The target was elongation factor 1-beta from Archaea, a protein that helps its partner elongation factor swap GDP for GTP during protein synthesis. The sequence used may be only one domain of it.

Target sequence: MELNVVTTLRIMPTDPGIDLESIKEDLEEIVKQFGKIHKTEVKPVAFGLNSLEVVILLNDSKGGMEEIESRVRGLNGVGSVEVIDISRL

Every structure and every verdict on binding below came from computer prediction; nothing was measured at the bench.

The site combined two kinds of surface. Strand residues M12, V45, A46 and L49, together with F47 in a neighboring loop, offered mostly nonpolar surface. Beside them ran the loop from T14 to D19, which held P16, the flexible G17 and two acids, D15 and D19. Two more charged residues, R10 and E82, lay on the strands.

The binder was a 91-residue helical minibinder.

Starting binder sequence: QRFASDRAFVRWFLRRLGRVDERDERLTAEEFRALAVFMRGLRRIIRRNPRRFRDRRELRRLARRLERAARRREFPRRAFRRFLRLLRRSQ

Folding the sequences together gives this model.
């Protein structure tokens, strides 16, 4: 299976008390059905809130980005999900 | 379990952002982004806890207005101050 699309998500928790590692673990379970996580990074935002930025590799014929976004938005502790970059390999 | 988490978030919000209306400086883009997320979270909490908030309808209306404003990088100071006042009365 060729992974030929690189998508970067920014995931904002609802508040600073949310365990980003738990969100990352849940995200890994979701993404593996469609592609692969390339990397993750915790970045500060404001007011003590951190975000989780995730680089996901997908196959454009298989798709899955909309399903990933929908399922991630439904996770406990997730406040928002934003696609901040999409590029083709 | 959900109520304990919701109450903790409201208390954290009031502690951390309870005086942000008193700042002279304009909020940064990142601060507005965070604020929009917090307003959405508070609106959800207020909706799912109907007996825990004295001024539930007005709190929900203000939270929606404040979320929209934050997305536009606007800070309606009077509305935010009123939201804080009403939220504190529900503790």
């Amino acid at each position: 299976m060729e992974l030929n699309v690189v998508t970067t998500l920014r995931i904002m928790p609802t508040d600073p008390g949310i365990d980003l590692e738990s969100i990352k673990e849940d995200l890994e379970e979701i993404v593996k059905q469609f592609g692969k996580i390339h990397k993750t990074e915790v970045k500060p935002v404001a007011f003590g809130l951190n975000s989780l930025e995730v680089v996901i590799l997908l196959n454009d014929s298989k798709g899955g980005m909309e399903e990933i976004e929908s399922r991630v938005r439904g996770l406990n502790g997730v406040g928002s999900v934003e696609v901040i970059d999409i590029s083709r390999l | 379990q959900r109520f304990a988490s919701d109450r903790a978030f409201v208390r954290w919000f009031l502690r951390r952002l309870g005086r942000v209306d008193e700042r002279d400086e304009r909020l940064t883009a990142e601060e507005f982004r965070a604020l929009a997320v917090f307003m959405r979270g508070l609106r959800r909490i207020i909706r799912r806890n109907p007996r825990r908030f004295r001024d539930r309808r007005e709190l929900r209306r203000l939270a929606r207005r404040l979320e929209r404003a934050a997305r536009r990088r606007e800070f309606p100071r009077r509305a935010f101050r009123r939201f804080l006042r009403l939220l504190r009365r529900s503790q």

In the starting model, helix 1 of the binder placed F9 against the target's D15, W12 against P16, and R16, L17 and V20 against F47. Helix 2 placed E30 by V45, E31 by A46 and F47, V37 by M12, and F38 by F47 and L49. The binder's R33 touched M12 but had the like-charged R10 close by. This design was the first current lead.

## Trial 1: positions 2 and 38

After R to V at position 2 and F to H at position 38, the binder was predicted to show a gain in affinity over the current lead. In the binder's leading loop, R2 had made no lasting contact, while V2 rested against the target's D19. On helix 2, F38 had covered F47 and L49; H38 instead met P16, and its side chain hydrogen-bonded to the backbone of F47. The whole pose shifted. Q1 gained a backbone-to-backbone hydrogen bond with P16, F3 reached G17, and F9 moved from D15 to P16, while W12 lost P16 and V37 lost M12. Histidine probably suited a spot where an aromatic ring could also meet a polar backbone, but the two replacements came together and neither can be credited alone. Both were carried forward.

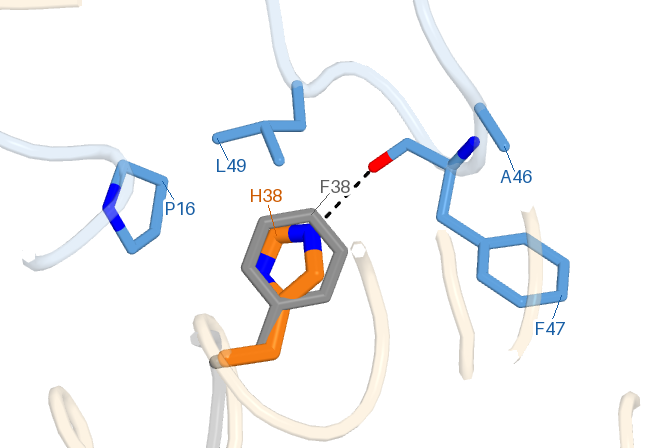
F to H at position 38, with the old binder laid onto the new pose and the target's P16, A46, F47 and L49 shown; the old side chain is gray, the new one orange and the target's residues blue. Only one of the repeated predictions is pictured each time, with dashes for its possible hydrogen bonds; some don't hold up in repeat predictions, and the text doesn't count them.

## Trial 2: position 41

The G to D at position 41 variant was a drop: it was predicted to bind the target far worse. G41, on helix 2, had come only marginally near the target's D15. With D41 the model no longer settled on a dependable arrangement, so no new contacts could be read. A likely reason is charge, since the replacement brought a second acid toward D15. The current lead stayed as it was.

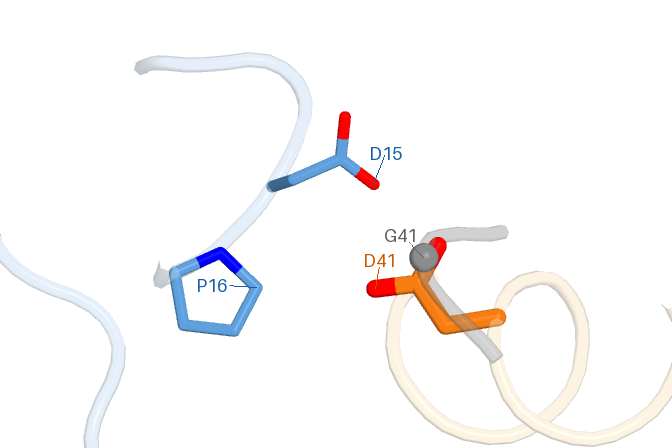
G to D at position 41, near the target's D15 and P16.

## Trial 3: position 3

Our calculations indicated that F to W at position 3 disfavored complex formation with the target. F3, in the leading loop, had lain against P16 and G17; W3 held no steady contact. Its neighbors suffered too: Q1 lost its backbone hydrogen bond with P16, V2 lost D19, and V37 lost D15. F9 regained D15 and W12 gained P16 and F47, yet the prediction still fell. Both side chains are aromatic, so the greater bulk of tryptophan may have been the problem. F3 was retained in the current lead.

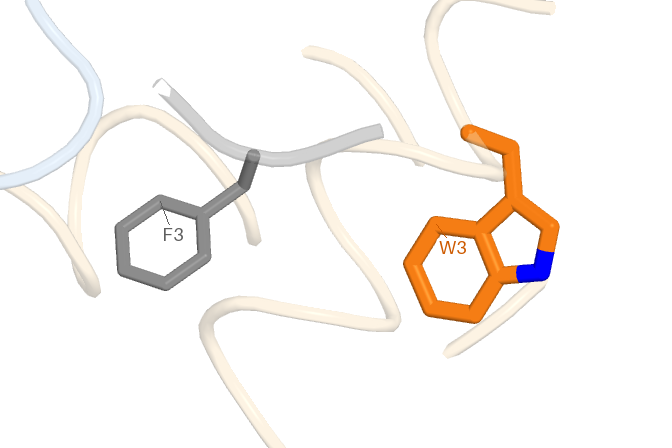
F to W at position 3, with the old binder laid onto the new pose; no target residue lies close enough to be drawn.

## Trial 4: positions 17 and 23

With L to A at position 17 and R to K at position 23, the association of this binder with the target seemed, in the model, to deteriorate sharply. L17, on helix 1, had pressed against the target's F47, while R23, in the loop between the helices, had only grazed it. Neither new residue could be placed with confidence. Alanine offers much less nonpolar surface to F47, whereas lysine keeps arginine's positive charge, but this variant could not separate the two effects. Neither replacement was kept.

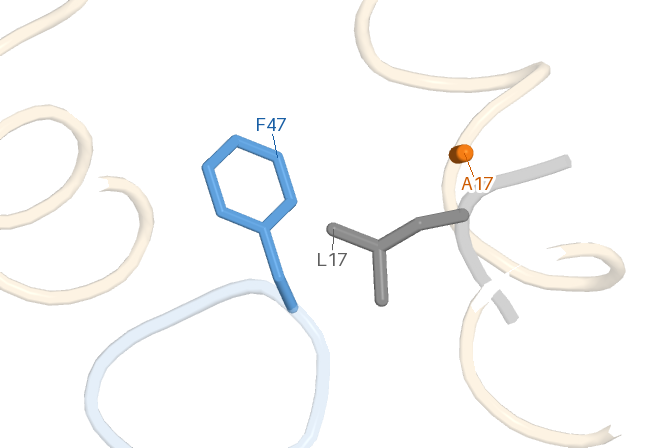
L to A at position 17, facing the target's F47.

## Trial 5: position 31

After E to L at position 31, the binder was predicted to show a large loss in affinity relative to the current lead. E31, on helix 2, had rested against A46 and F47. The model with L31 gave no trustworthy placement. This was a useful surprise, because a nonpolar side chain might have been expected to suit nonpolar neighbors. The contacts offered no explanation, and E31 stayed.

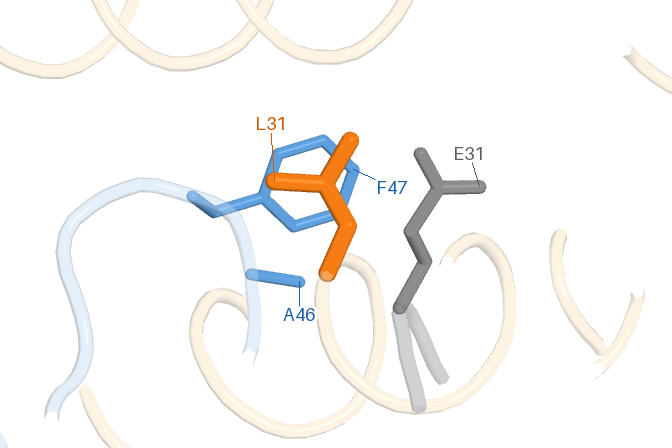
E to L at position 31, laid onto the earlier design's pose, with the target's A46 and F47.

## Trial 6: positions 17 and 44

The variant with L to D at position 17 and R to E at position 44 was a drop, predicted to bind the target far worse. L17 had covered F47, and R44, on helix 2, had formed a salt bridge with the target's D15. The new side chains had no reliable placement. Both changes looked unfavorable on simple grounds: one set a charge against an aromatic residue, and the other set an acid near an acid. Their shares of the loss could not be divided. The current lead was unchanged.

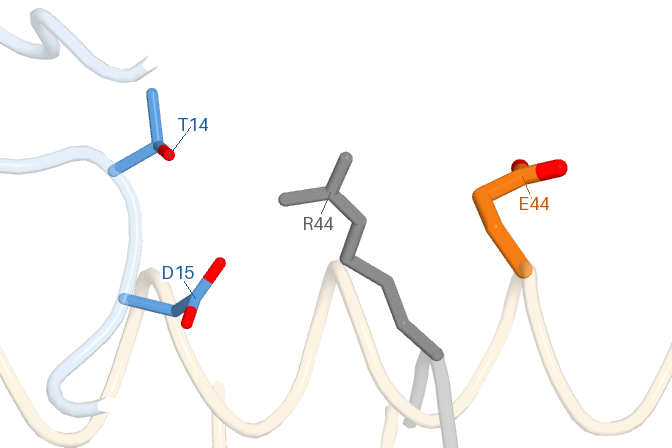
R to E at position 44, laid onto the earlier design's pose, with the target's T14 and D15.

## Trial 7: position 17

Our calculations indicated that L to A at position 17 strongly disfavored complex formation with the target. Here the replacement was made alone, so R23 was not involved. L17 had been in contact with F47, and again no confident position emerged for A17. The shorter side chain probably gave up nonpolar contact that this spot needed. L17 remained in place.

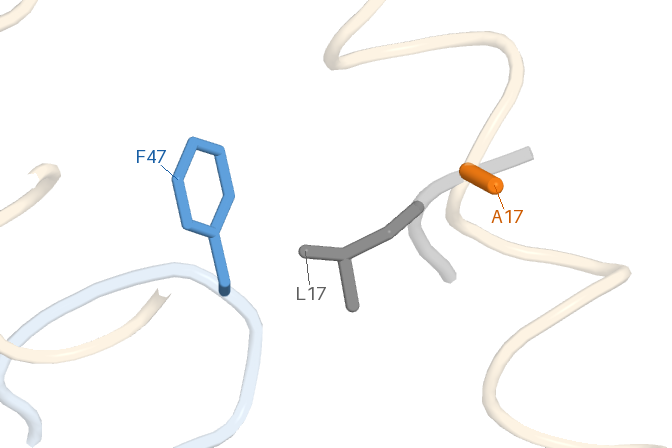
L to A at position 17, laid onto the earlier design's pose, with the target's F47.

## Trial 8: position 1

With Q to S at position 1, the association of this binder with the target seemed, by prediction, to improve. Q1 had used its backbone to hydrogen-bond with the backbone of P16. S1 instead used its side chain to hydrogen-bond to the backbone of G17. Next to it, V2 formed a backbone-to-backbone hydrogen bond with G17 and also lay against it, while W12 recovered P16. The one listed loss was R16's contact with F47. A short polar side chain plausibly suited this close approach to the loop. S1 joined the current lead.

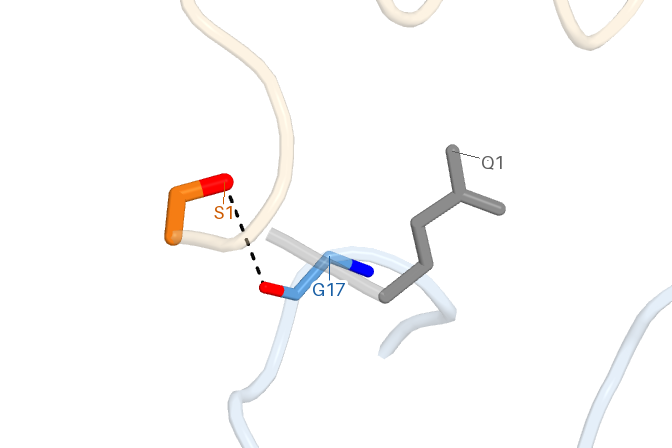
Q to S at position 1, with the old binder laid onto the new pose and the target's G17 shown.

## Trial 9: positions 34 and 38

After A to W at position 34 and H to V at position 38, the binder was predicted to show a large loss in affinity relative to the current lead. Both positions were on helix 2. A34 had nestled against A46, F47 and L49; H38 had touched P16 and hydrogen-bonded through its side chain to the backbone of F47. The new pose was too uncertain to interpret. Tryptophan was probably too bulky for alanine's place, and valine's side chain cannot hydrogen-bond, but the replacements were not tested apart. A34 and H38 were kept.

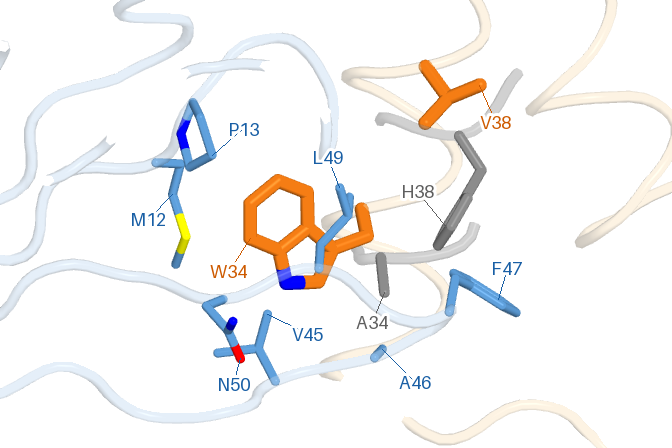
A to W at position 34 and H to V at position 38, near the target's M12, P13, V45, A46, F47, L49 and N50.

## Trial 10: position 27

The L to V at position 27 variant was a drop, predicted to bind the target far worse. L27, in the loop between the helices, had been another of the binder's contacts with F47. With V27 the arrangement became unreliable. Valine is nonpolar as well but smaller, so reduced reach toward F47 is a reasonable inference. L27 stayed in the current lead.

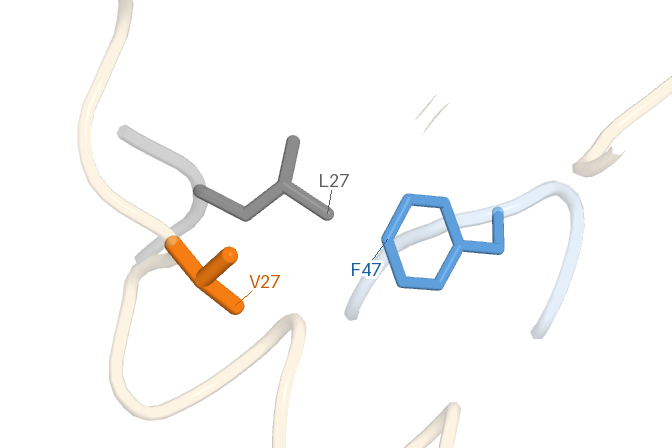
L to V at position 27, facing the target's F47.

## Trial 11: positions 20 and 44

Our calculations indicated that V to M at position 20 and R to S at position 44 disfavored complex formation with the target. On helix 1, M20 touched F47 just as V20 had. On helix 2, R44 had met T14 and hydrogen-bonded to it, whereas S44 made no steady contact. V2 also lost D19. Serine's shorter, uncharged side chain may have cost the binder its hold on the loop, although the paired change at position 20 leaves that unproven. Neither replacement was adopted.

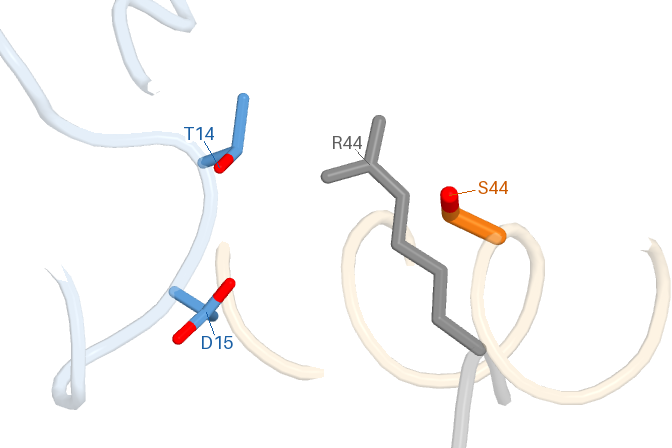
R to S at position 44, near the target's T14 and D15.

## Trial 12: position 37

With V to I at position 37, the association of this binder with the target seemed, in the calculation, to improve. V37, on helix 2, had rested against D15 and L49. I37 kept both and added M12 and P16. R16 regained F47, while A34 lost it. The slightly larger nonpolar side chain probably filled the space between strand and loop more fully. I37 became part of the current lead.

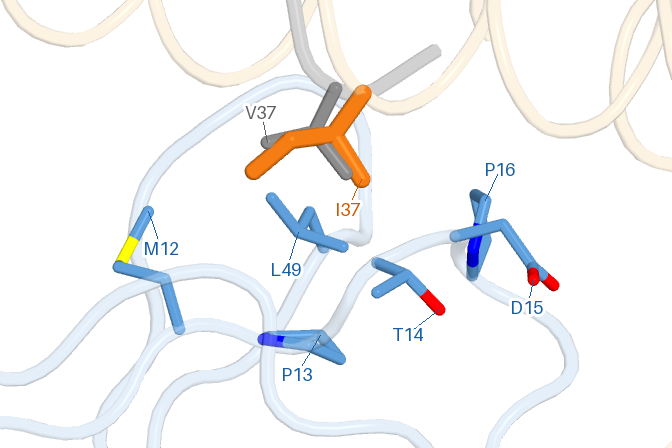
V to I at position 37, among the target's M12, P13, T14, D15, P16 and L49.

## Trial 13: position 37

After I to L at position 37, the binder was predicted to show a large loss in affinity relative to the current lead. L37 kept M12 and L49 but lost D15 and P16. Elsewhere, V2 lost D19, R16 lost F47, and R44 lost its salt bridge with D15. New contacts did appear: F9 with D15, A34 with F47, and a side-chain hydrogen bond from R40 to the backbone of G79. Leucine and isoleucine are equally nonpolar and equal in size, so the difference probably lay in side-chain shape. I37 was retained.

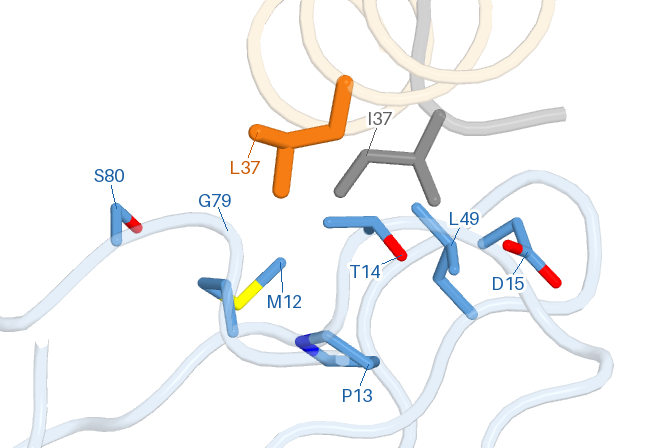
I to L at position 37, near the target's M12, P13, T14, D15, L49, G79 and S80.

## Trial 14: position 31

The E to S at position 31 variant was a drop, predicted to bind the target far worse. E31 had touched A46 and F47; S31 kept only F47. Losing one contact seems a thin explanation for so large a fall. Serine, like the leucine tried here earlier, removed the negative charge, yet no charged partner for E31 appeared in the model. The cause stayed open, and so E31 stayed put.

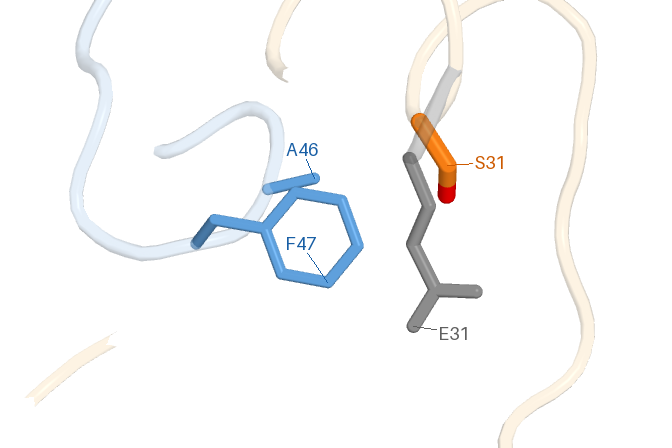
E to S at position 31, with the target's A46 and F47.

## Trial 15: position 17

Our calculations indicated that L to I at position 17 strongly disfavored complex formation with the target. I17 still touched F47, as L17 had. Around it, R16 lost F47 and I37 lost P16, while A34 gained F47. Since the two side chains match in size and polarity, shape again seems the likeliest difference. L17 remained in the current lead.

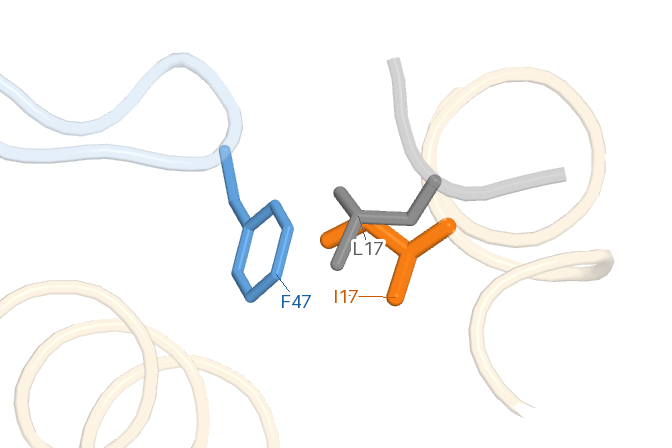
L to I at position 17, facing the target's F47.

## Trial 16: positions 16 and 42

With R to Q at position 16 and L to V at position 42, the association of this binder with the target seemed, by prediction, to improve. On helix 1, Q16 kept R16's contact with F47 and added a side-chain hydrogen bond to the backbone of G48. On helix 2, neither L42 nor V42 held steady contact with the target. The contacts therefore pointed toward glutamine's polar, uncharged side chain, but no variant separated the pair. Both replacements entered the current lead.

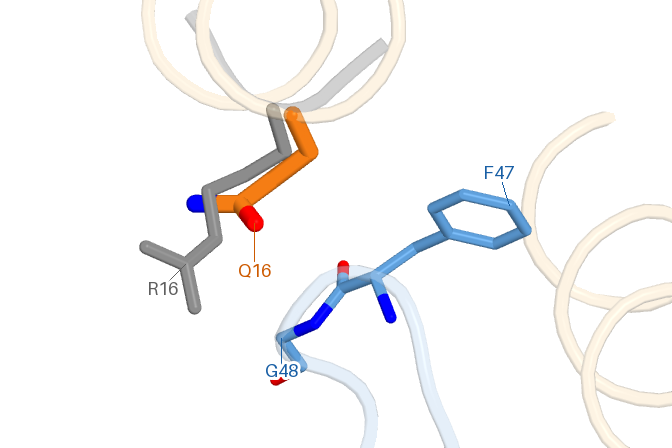
R to Q at position 16, near the target's F47 and G48.

## Trial 17: positions 27 and 33

After L to G at position 27 and R to E at position 33, the binder was predicted to show a large loss in affinity relative to the current lead. L27 had covered F47; G27, with no side chain to offer, held no steady contact. On helix 2, R33 had touched M12 and formed a salt bridge with the target's E82, despite the nearby R10. E33 kept M12 only. Lost nonpolar contact and a lost charge pairing could each have contributed. Neither replacement was kept.

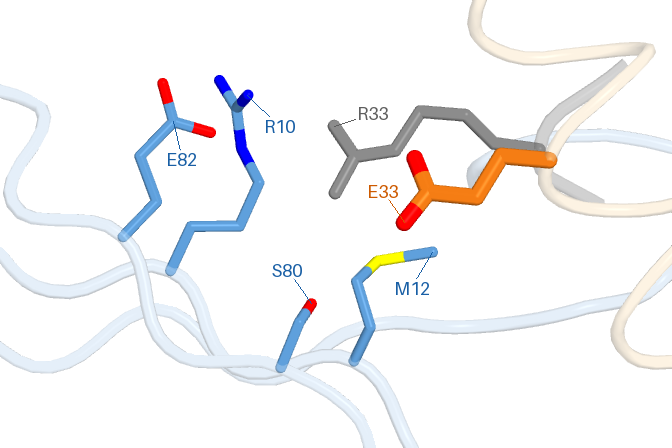
R to E at position 33, near the target's R10, M12, S80 and E82.

## The final design

The best design overall was therefore the lead set by Q16 and V42, which also carried S1, V2, I37 and H38. It was predicted to bind far better than the starting design, and its modelled interface was a confident one.

Final binder sequence: SVFASDRAFVRWFLRQLGRVDERDERLTAEEFRALAIHMRGVRRIIRRNPRRFRDRRELRRLARRLERAARRREFPRRAFRRFLRLLRRSQ

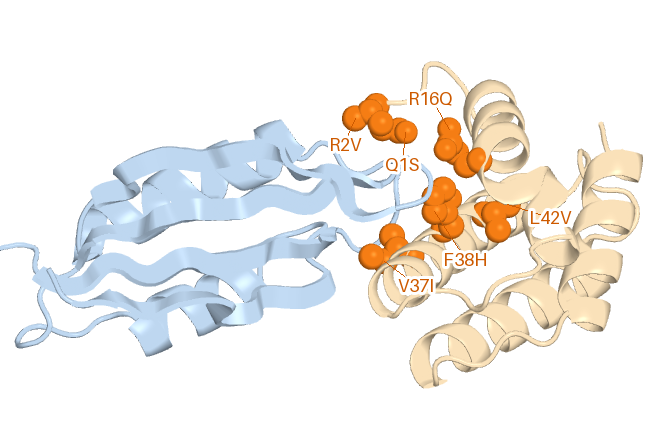
The whole final complex, with the target pale blue, the binder pale orange, and the side chains that differ from the start shown as orange spheres.

## What this target favored

The predictions favored a leucine at position 17, against F47. Alanine and isoleucine each brought a large predicted loss on their own, and aspartate did so in a pair. Position 27 also favored leucine against F47: valine failed alone, and glycine failed alongside a second change. Touching F47 was not enough in itself, because I17 did that too.

Position 37 favored isoleucine, which bridged M12 and L49 on the strands and D15 and P16 in the loop. Valine was predicted to be weaker and leucine much weaker, so both size and shape appeared to matter.

Along the loop, the predictions favored phenylalanine over tryptophan at position 3 and serine over glutamine at position 1. Near D15, they favored leaving G41 free of an acid. A basic side chain at position 44 also looked suitable, since R44 formed a salt bridge with D15 in the final model, though both replacements there were tested in pairs.

Several lessons were less certain. H38 and Q16 each joined a side-chain hydrogen bond to contact with the target, but both arrived with a partner. A small residue at position 34 and R33 opposite E82 looked worth keeping, again on paired evidence. E31 was clearly favored over leucine and serine, for reasons the contacts did not reveal. E30, which formed a salt bridge with R10 in the final model, was never varied.

Overall, the predictions favored well-shaped nonpolar side chains against F47 and the M12–L49 surface, small or polar groups where the target's backbone was exposed, and basic rather than acidic groups beside D15. They advised against shortening the leucines, adding bulk at position 3, or assuming that a more nonpolar residue would always help.